# Reading a nanobody interface on a VapC family toxin

The target is a type II toxin-antitoxin system VapC family toxin from Candidatus Woesearchaeota, possibly a single domain of it: MRYFFDTYALVEIAEGSLSYEKYLESDAVTLKDNLAELYYFLLKKYDDKTADFFLDKFSKIAVELPITFIAKAMIFKHNHTKTRFSYIDCLGYIYSLENKRIFLTGDRAFEGMENVELVR

The starting binder is a 118-residue nanobody: QVQLQESGGGLVQAGGSLRLSCAASAALSSFGFMGWYRQAPGKERAAAAAAFGSGTVYAADSVKGRFTISRDNAKNTVYLQMNSLKPEDTAVYYCAAARRRSLGGFYWGQGTQVTVSS

This is the structural model for those sequences.
């Protein structure tokens, strides 16, 4: 199975969530934008050394967002304003659809959406 | 699966010392990060001290000069030497480790209580 790790998934994996153990050997990617969110989370909850360690670890699976996906992601966000998806949520979700990867998240805002595997 | 087991917590008077131990079920060389985090009542878990596989160590500003991390590779054990303890150091102390060569995050111990009385 091929996955996209959103920020929720990255945080759960970093914190050692048992619910996410089966995804650790998967073919997974994430965006640098998701890594920025992860870094800020770890910085606030722990410290910069912890955040540095996980940024380096997950940099191995970081991919570039093609410019052509920006418009699609922002149109998606515009059409879903009531769910209050972040810009980065929309970028990751559209990247996942366009690249035939399952969007892995625990954010209930994505519940019932196409191409989503919800894990809490 | 890695198991981490802390020991050495307890009650100590301010100004005293304790040494915490964390025994790992895997060789310490397999971890890129090992450290100690603490959670005081009503607070989020925060870093106390850590060692990296590179040999780099750090300590949080609040414990710098007072807490020292060390290891015994033969026993797969990491230590936290806590000196000049203050009531503000009262917390549950958790050992944490992360593998160098996988996406896996923290393995956590169960925690050991440290209580520093005035």
């Amino acid at each position: 199975m091929r996955y996209f790790f959103d920020t929720y998934a990255l945080v759960e994996i970093a914190e050692g969530s048992l619910s996410y153990e089966k995804y650790l050997e998967s073919d997974a990617v994430t965006l640098k934008d998701n890594l920025a969110e992860l870094y800020y989370f770890l910085l606030k909850k722990y410290d910069d050394k912890t955040a540095d360690f996980f940024l380096d670890k997950f940099s191995k699976i970081a991919v570039e967002l093609p410019i052509t996906f920006i418009a699609k992601a922002m149109i998606f966000k515009h059409n879903h304003t009531k769910t209050r998806f972040s810009y980065i949520d929309c970028l990751g979700y559209i990247y996942s659809l366009e690249n035939k990867r399952i969007f892995l998240t625990g954010d209930r805002a994505f519940e019932g959406m196409e191409n989503v595997e919800l894990v809490r | 699966q890695v198991q981490l087991q802390e020991s050495g917590g307890g009650l100590v008077q301010a100004g005293g010392s304790l040494r915490l131990s964390c025994a790992a079920s895997a060789a310490l060389s397999s971890f890129g990060f090992m450290g100690w985090y603490r959670q005081a009542p009503g607070k989020e878990r925060a870093a106390a001290a850590a060692a990296f596989g590179s040999g780099t160590v750090y300590a949080a500003d609040s414990v710098k000069g007072r807490f020292t991390i060390s290891r015994d590779n033969a026993k797969n054990t990491v230590y936290l030497q806590m000196n000049s303890l203050k009531p503000e150091d009262t917390a549950v102390y958790y050992c944490a480790a992360a593998r160098r060569r996988s996406l896996g995050g923290f393995y956590w111990g169960q925690g050991t209580q440290v209580t520093v009385s005035s």

The site is mostly helical. It includes the target's I13, A14 and E15, and a stretch from K45 to I61 where the aromatic Y46, F53, F54 and F58 sit among charged residues such as K49 and K57. Every structure and binding effect described here is computed, not measured.

Numbering runs sequentially along each chain and follows no antibody scheme. Changes are always in the binder, and each variant is built from and compared with the reference, the best design so far.

## The loops around target F53 and K49

Problem: What does F33L+V57T+R99S do, with a change each in CDR1, CDR2 and CDR3?

Solution: It is predicted to improve binding greatly, and becomes the reference. Binder L33 rests against target F53 as the phenylalanine did, S99 keeps the backbone hydrogen bond to target K57, and binder position 57 has no steady contact in either form. These contacts do not explain the gain, and this variant cannot divide the credit.

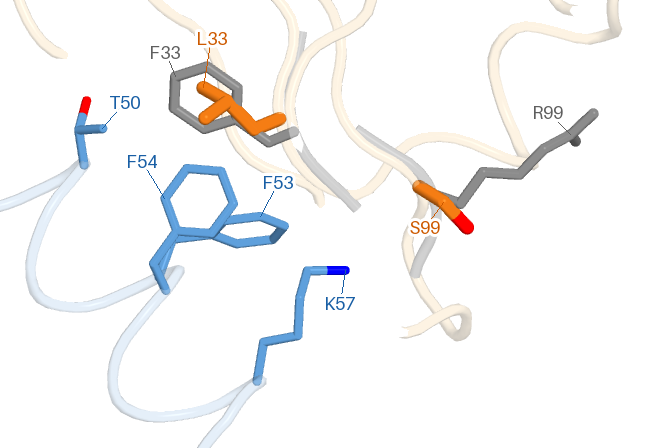
F33L and R99S near target T50, F53, F54 and K57, with old side chains gray, new ones orange and target residues blue. Each close-up shows one of several predicted models, with close polar atoms joined by dashes; the text goes by what most predictions agree on, which may be fewer bonds.

Problem: What happens with G53D+T56S, both in CDR2?

Solution: The modelled interface improves, and both changes are carried forward. Binder D53 makes no steady contact, and S56 only grazes target K49. The larger differences are in CDR3, where R100 now lies against target F53 and forms a salt bridge with target D56, while L103 reaches target F5. The effect may therefore be indirect.

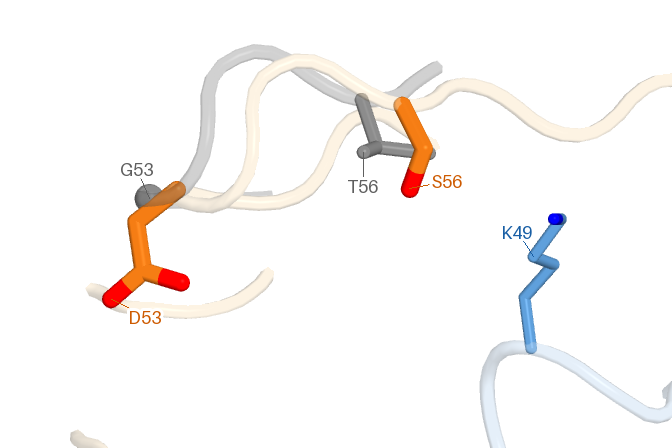
T56S and G53D, shown with target K49.

## CDR3 and its neighbouring loops

Problem: How does S102T, which adds a methyl group in CDR3, fare?

Solution: Predicted binding is about the same, so the reference stays. Binder S102's backbone hydrogen bond to target K57 gives way to light contact with K57, F58, K60 and I61. Binder R101 takes up a backbone bond to K57 and a salt bridge to target E25, and L103 meets target L24. However, R100 loses its contacts and G105 its bond to target I13, so the trades seem to cancel.

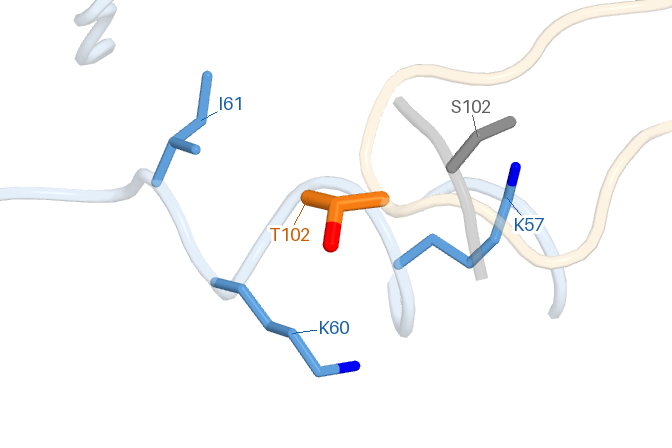
S102T beside target K57, K60 and I61.

Problem: What about S56Y+A98Q+S99E, spanning CDR2 and CDR3?

Solution: This variant is predicted to impair binding severely, and has no reliable placement on the target. In the reference, binder A98 sits against target F53, where a longer, polar glutamine may fit poorly. The other changes, at residues touching target K49 and K57, could also be responsible.

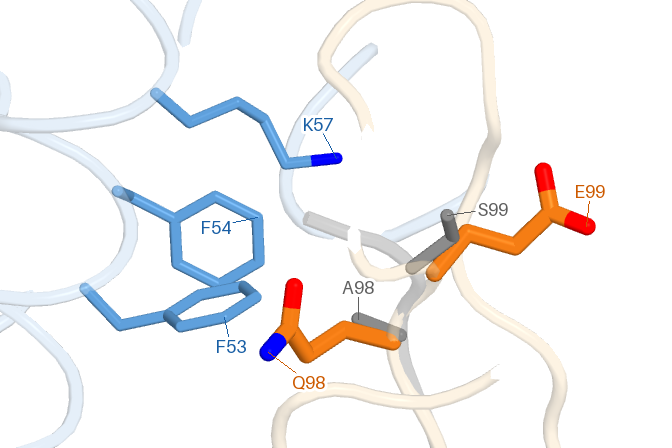
A98Q and S99E laid onto the reference pose, near target F53, F54 and K57.

Problem: What follows from G32I in CDR1?

Solution: The modelled interface deteriorates sharply, leaving no dependable binding geometry. Binder G32 only brushes target F53. Glycine may matter here because it takes little room or permits a backbone shape that isoleucine resists.

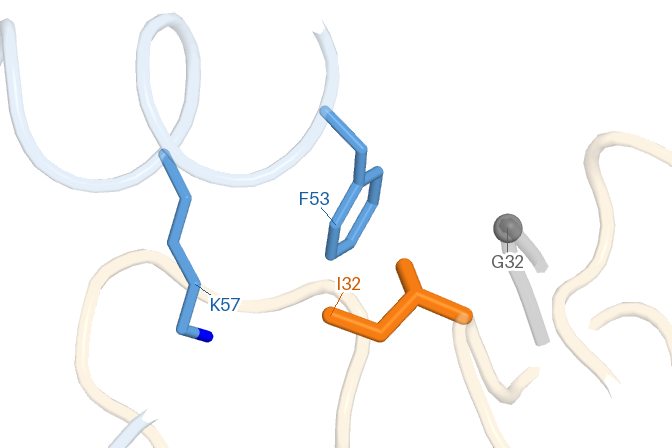
G32I with target F53 and K57.

Problem: How does Y58S+L103A+G105I, in CDR2 and CDR3, compare?

Solution: It is predicted to impair binding heavily, and the complex becomes uncertain. In the reference, binder Y58 lies along target D47 and K49, L103 covers target F5 and F58, and G105 bonds to target I13, backbone to backbone. Shrinking two contact residues while enlarging a glycine offers several possible causes.

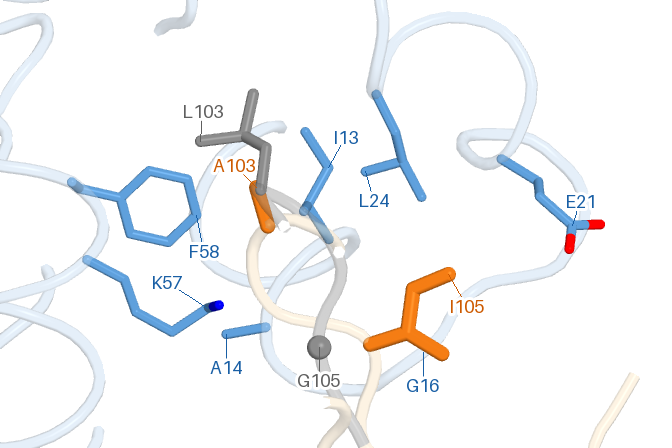
L103A and G105I among target I13, A14, L24, K57 and F58.

Problem: What does the CDR3 pair S99Y+F106L do?

Solution: The modelled interface holds level, and neither change is kept. Binder Y99 retains the backbone bond to target K57. L106 keeps the backbone bond to target A14 and the contact with F54, but lacks the phenylalanine's reach to target E15 and T50. Binder L103 also leaves target F5. An even result for a pair can conceal opposing effects.

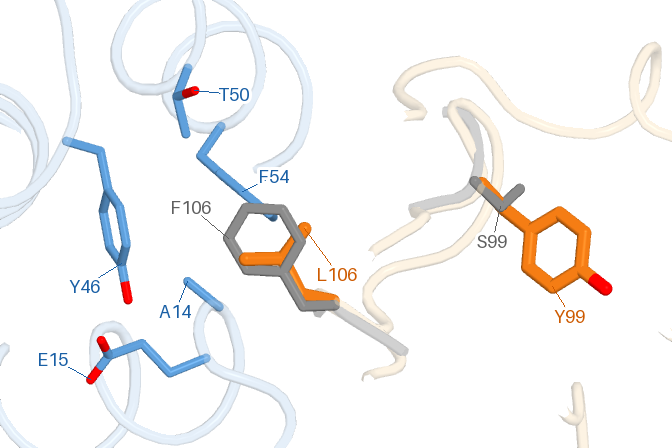
F106L and S99Y with target A14, E15, Y46, T50 and F54.

Problem: What is the effect of R101F in CDR3?

Solution: Predicted binding is essentially unchanged, and the reference stands. Neither residue touches the target steadily, which probably explains why exchanging a charge for a ring matters so little.

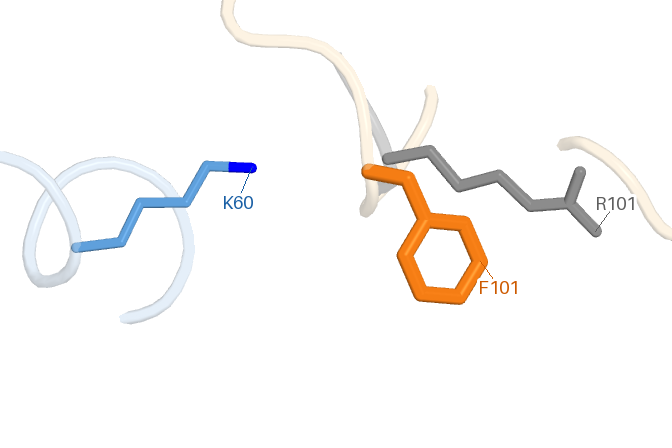
R101F near target K60.

Problem: What happens with G32Y in CDR1?

Solution: The change is predicted to impair binding greatly, with no trustworthy docking. Both a branched and an aromatic side chain have now fared badly beside target F53, suggesting a need for glycine's size or flexibility.

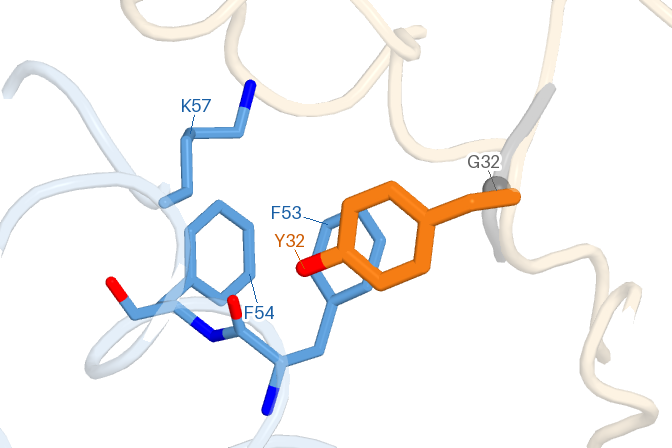
G32Y laid onto the reference pose, near target F53, F54 and K57.

## CDR2, CDR3 and the aromatic face

Problem: How does S56Y in CDR2 fare alone?

Solution: The modelled interface deteriorates. The tyrosine contacts target K49 more fully than serine does, but binder F52 loses target T50 and F106 loses target E15. The larger ring may nudge the whole binder, gaining locally at a cost elsewhere.

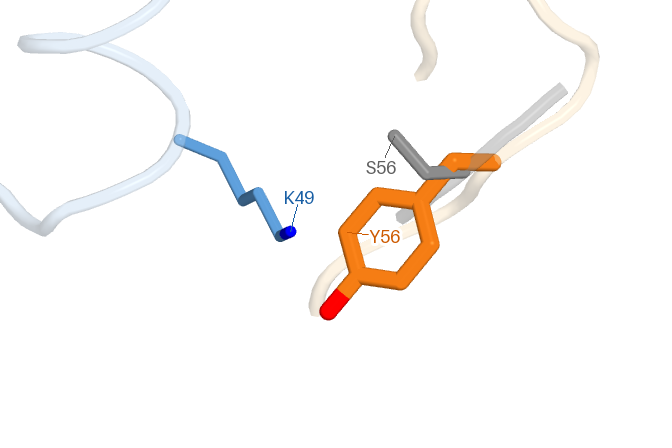
S56Y beside target K49.

Problem: What does F52L+A98L+G104T do across CDR2 and CDR3?

Solution: It is predicted to impair binding severely, and no credible complex emerges. In the reference, binder F52 spans target K49, T50 and F53, A98 also meets F53, and G104's backbone bonds to target K57. Losing a ring and adding bulk may spoil the fit, but no single change can be blamed.

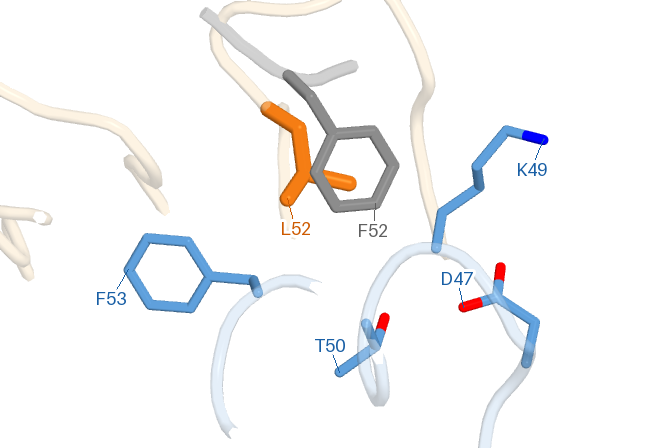
F52L with target D47, K49, T50 and F53.

Problem: And S56Y+G105R+F106M, in the same loops?

Solution: The modelled interface deteriorates badly, leaving the binder's position unresolved. S56Y is already unfavorable alone. The CDR3 changes may add to that, since binder G105 and F106 normally form backbone bonds with target I13 and A14, and the F106 ring touches target E15, T50 and F54.

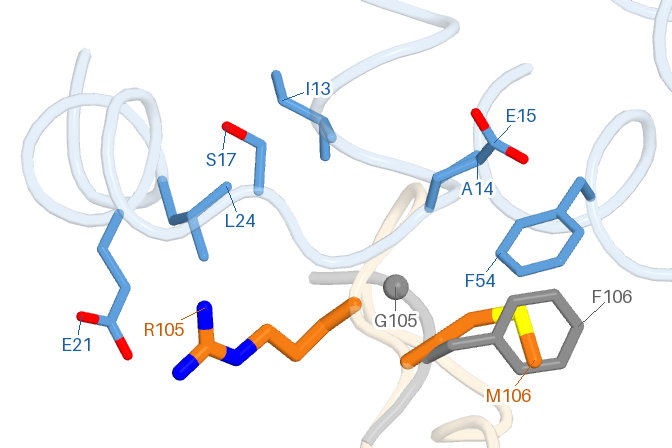
F106M and G105R laid onto the reference pose, near target I13, A14, E15 and F54.

Problem: What comes of L33M+S99D+G104D, in CDR1 and CDR3?

Solution: The variant is predicted to impair binding greatly and cannot be placed reliably. It alters the leucine against target F53 and puts acids at binder positions that bond to target K57 through the backbone. A nearby lysine does not guarantee a salt bridge, and burying a charge is costly, though the cause is not isolated here.

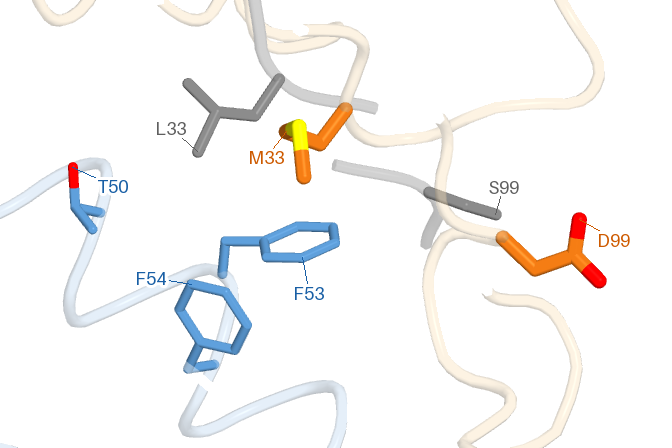
L33M and S99D near target T50, F53 and F54.

## Side chains along the F53 to I61 helix

Problem: How does L103N in CDR3 fare?

Solution: The modelled interface deteriorates steeply, with no well-defined arrangement left. Binder L103 lies against target F5 and F58. Asparagine is similar in size but polar, so this spot probably calls for a hydrophobic side chain.

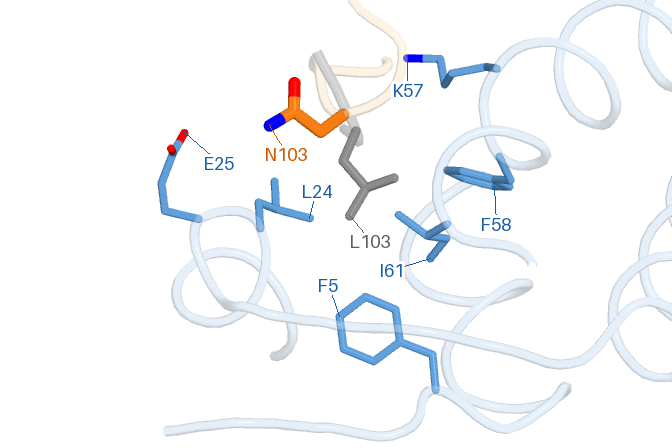
L103N laid onto the reference pose, among target F5, L24, F58 and I61.

Problem: What does L33F, restoring the original CDR1 residue, do?

Solution: It is predicted to impair binding strongly. The ring still meets target F53, but binder G105 and F106 lose their backbone bonds to target I13 and A14, and F106 loses E15. New contacts from L103 to target L24 and W108 to target G16 do not compensate. Leucine's smaller size seems to let CDR3 seat properly, which suggests F33L contributed to the first variant's gain.

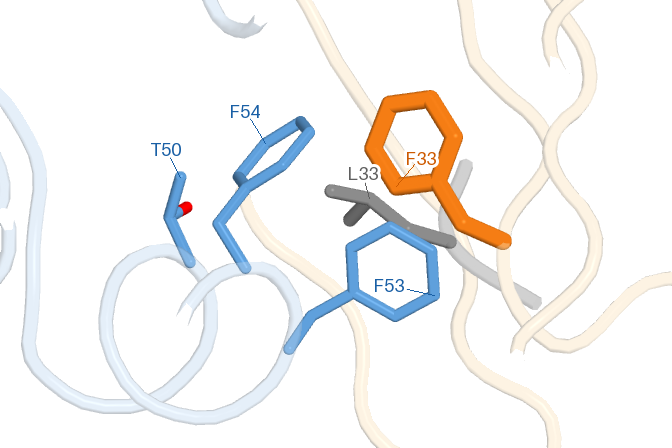
L33F with target T50, F53 and F54.

Problem: What does S99Y in CDR3 do on its own?

Solution: The modelled interface improves, and this becomes the reference. The backbone bond to target K57 persists, and framework residue Y37 regains a hydrogen bond to target T50. Meanwhile, binder L103 leaves target F5, and R101 approaches the like-charged target K60. The tyrosine adds no contact of its own, so its benefit may be indirect. In the earlier pair, F106L probably offset it.

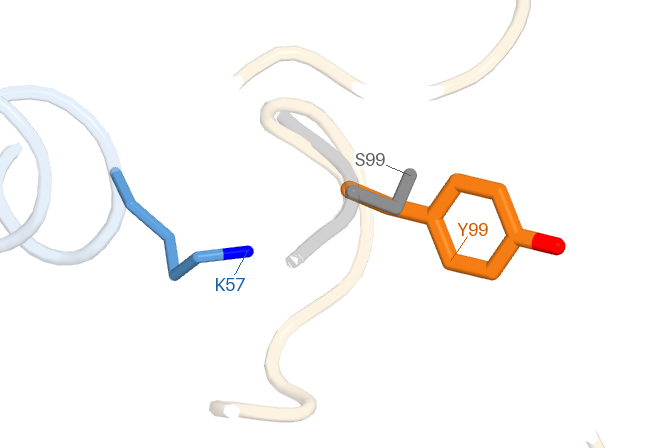
S99Y with target K57.

Problem: What is the result of G104V in CDR3?

Solution: Predicted binding holds steady, so the change is not adopted. Valine keeps the backbone bond to target K57 and adds contact with target L24, while binder F106 loses target Y46. Unlike G32, this glycine can accept a branched replacement.

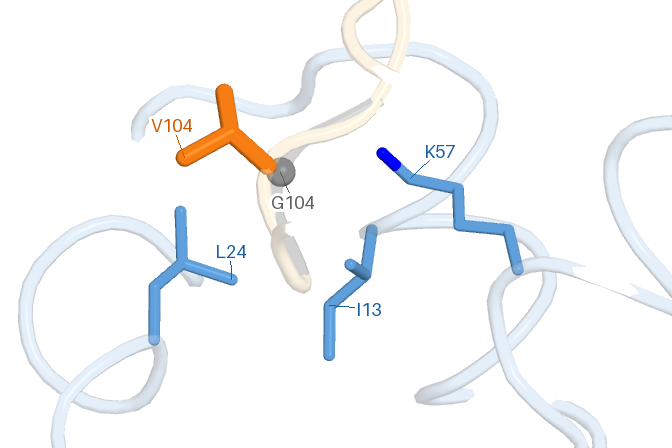
G104V among target I13, L24 and K57.

## What this target wants

The best design carries F33L+G53D+T56S+V57T+R99Y and is predicted to bind far better than the start: QVQLQESGGGLVQAGGSLRLSCAASAALSSFGLMGWYRQAPGKERAAAAAAFDSGSTYAADSVKGRFTISRDNAKNTVYLQMNSLKPEDTAVYYCAAAYRRSLGGFYWGQGTQVTVSS

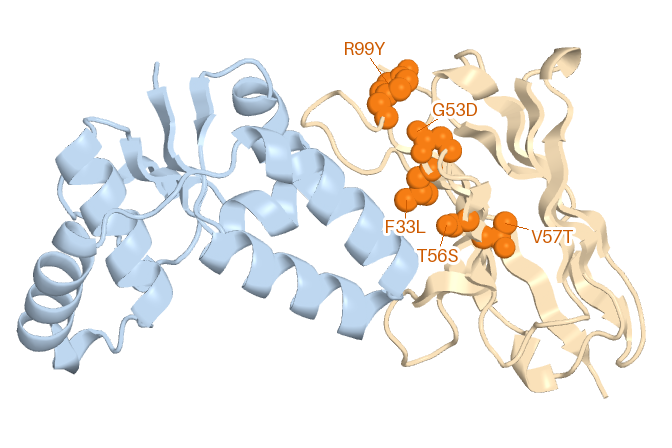
The final complex, with the target pale blue, the binder pale orange and side chains that differ from the start as orange spheres.

The predictions favor a close, nonpolar fit around target F53, made by binder L33, F52, A98 and the stem of R100, whose charged tip pairs with target D56. Position 33 does better with leucine than phenylalanine, and glycine remains the choice at 32.

In CDR3, they favor a hydrophobic L103 against target F58 and I61, tyrosine over serine at 99, and probably an aromatic F106 across target E15, Y46, T50 and F54. Backbone bonds tie binder 99, 102 and 104 to target K57, and 105 and 106 to target I13 and A14. Binder Y37 meets target Y46 and T50, while Y58 and a small S56 flank target K49.

The changes to avoid are bulk at binder 32, a ring at 33 or 56, and a polar residue at 103. Larger residues at 98 or 105 and acids at 99 or 104 are suspect, but appear only in combinations. Positions 101, 102 and 104 have some latitude, accepting phenylalanine, threonine and valine respectively with no predicted gain.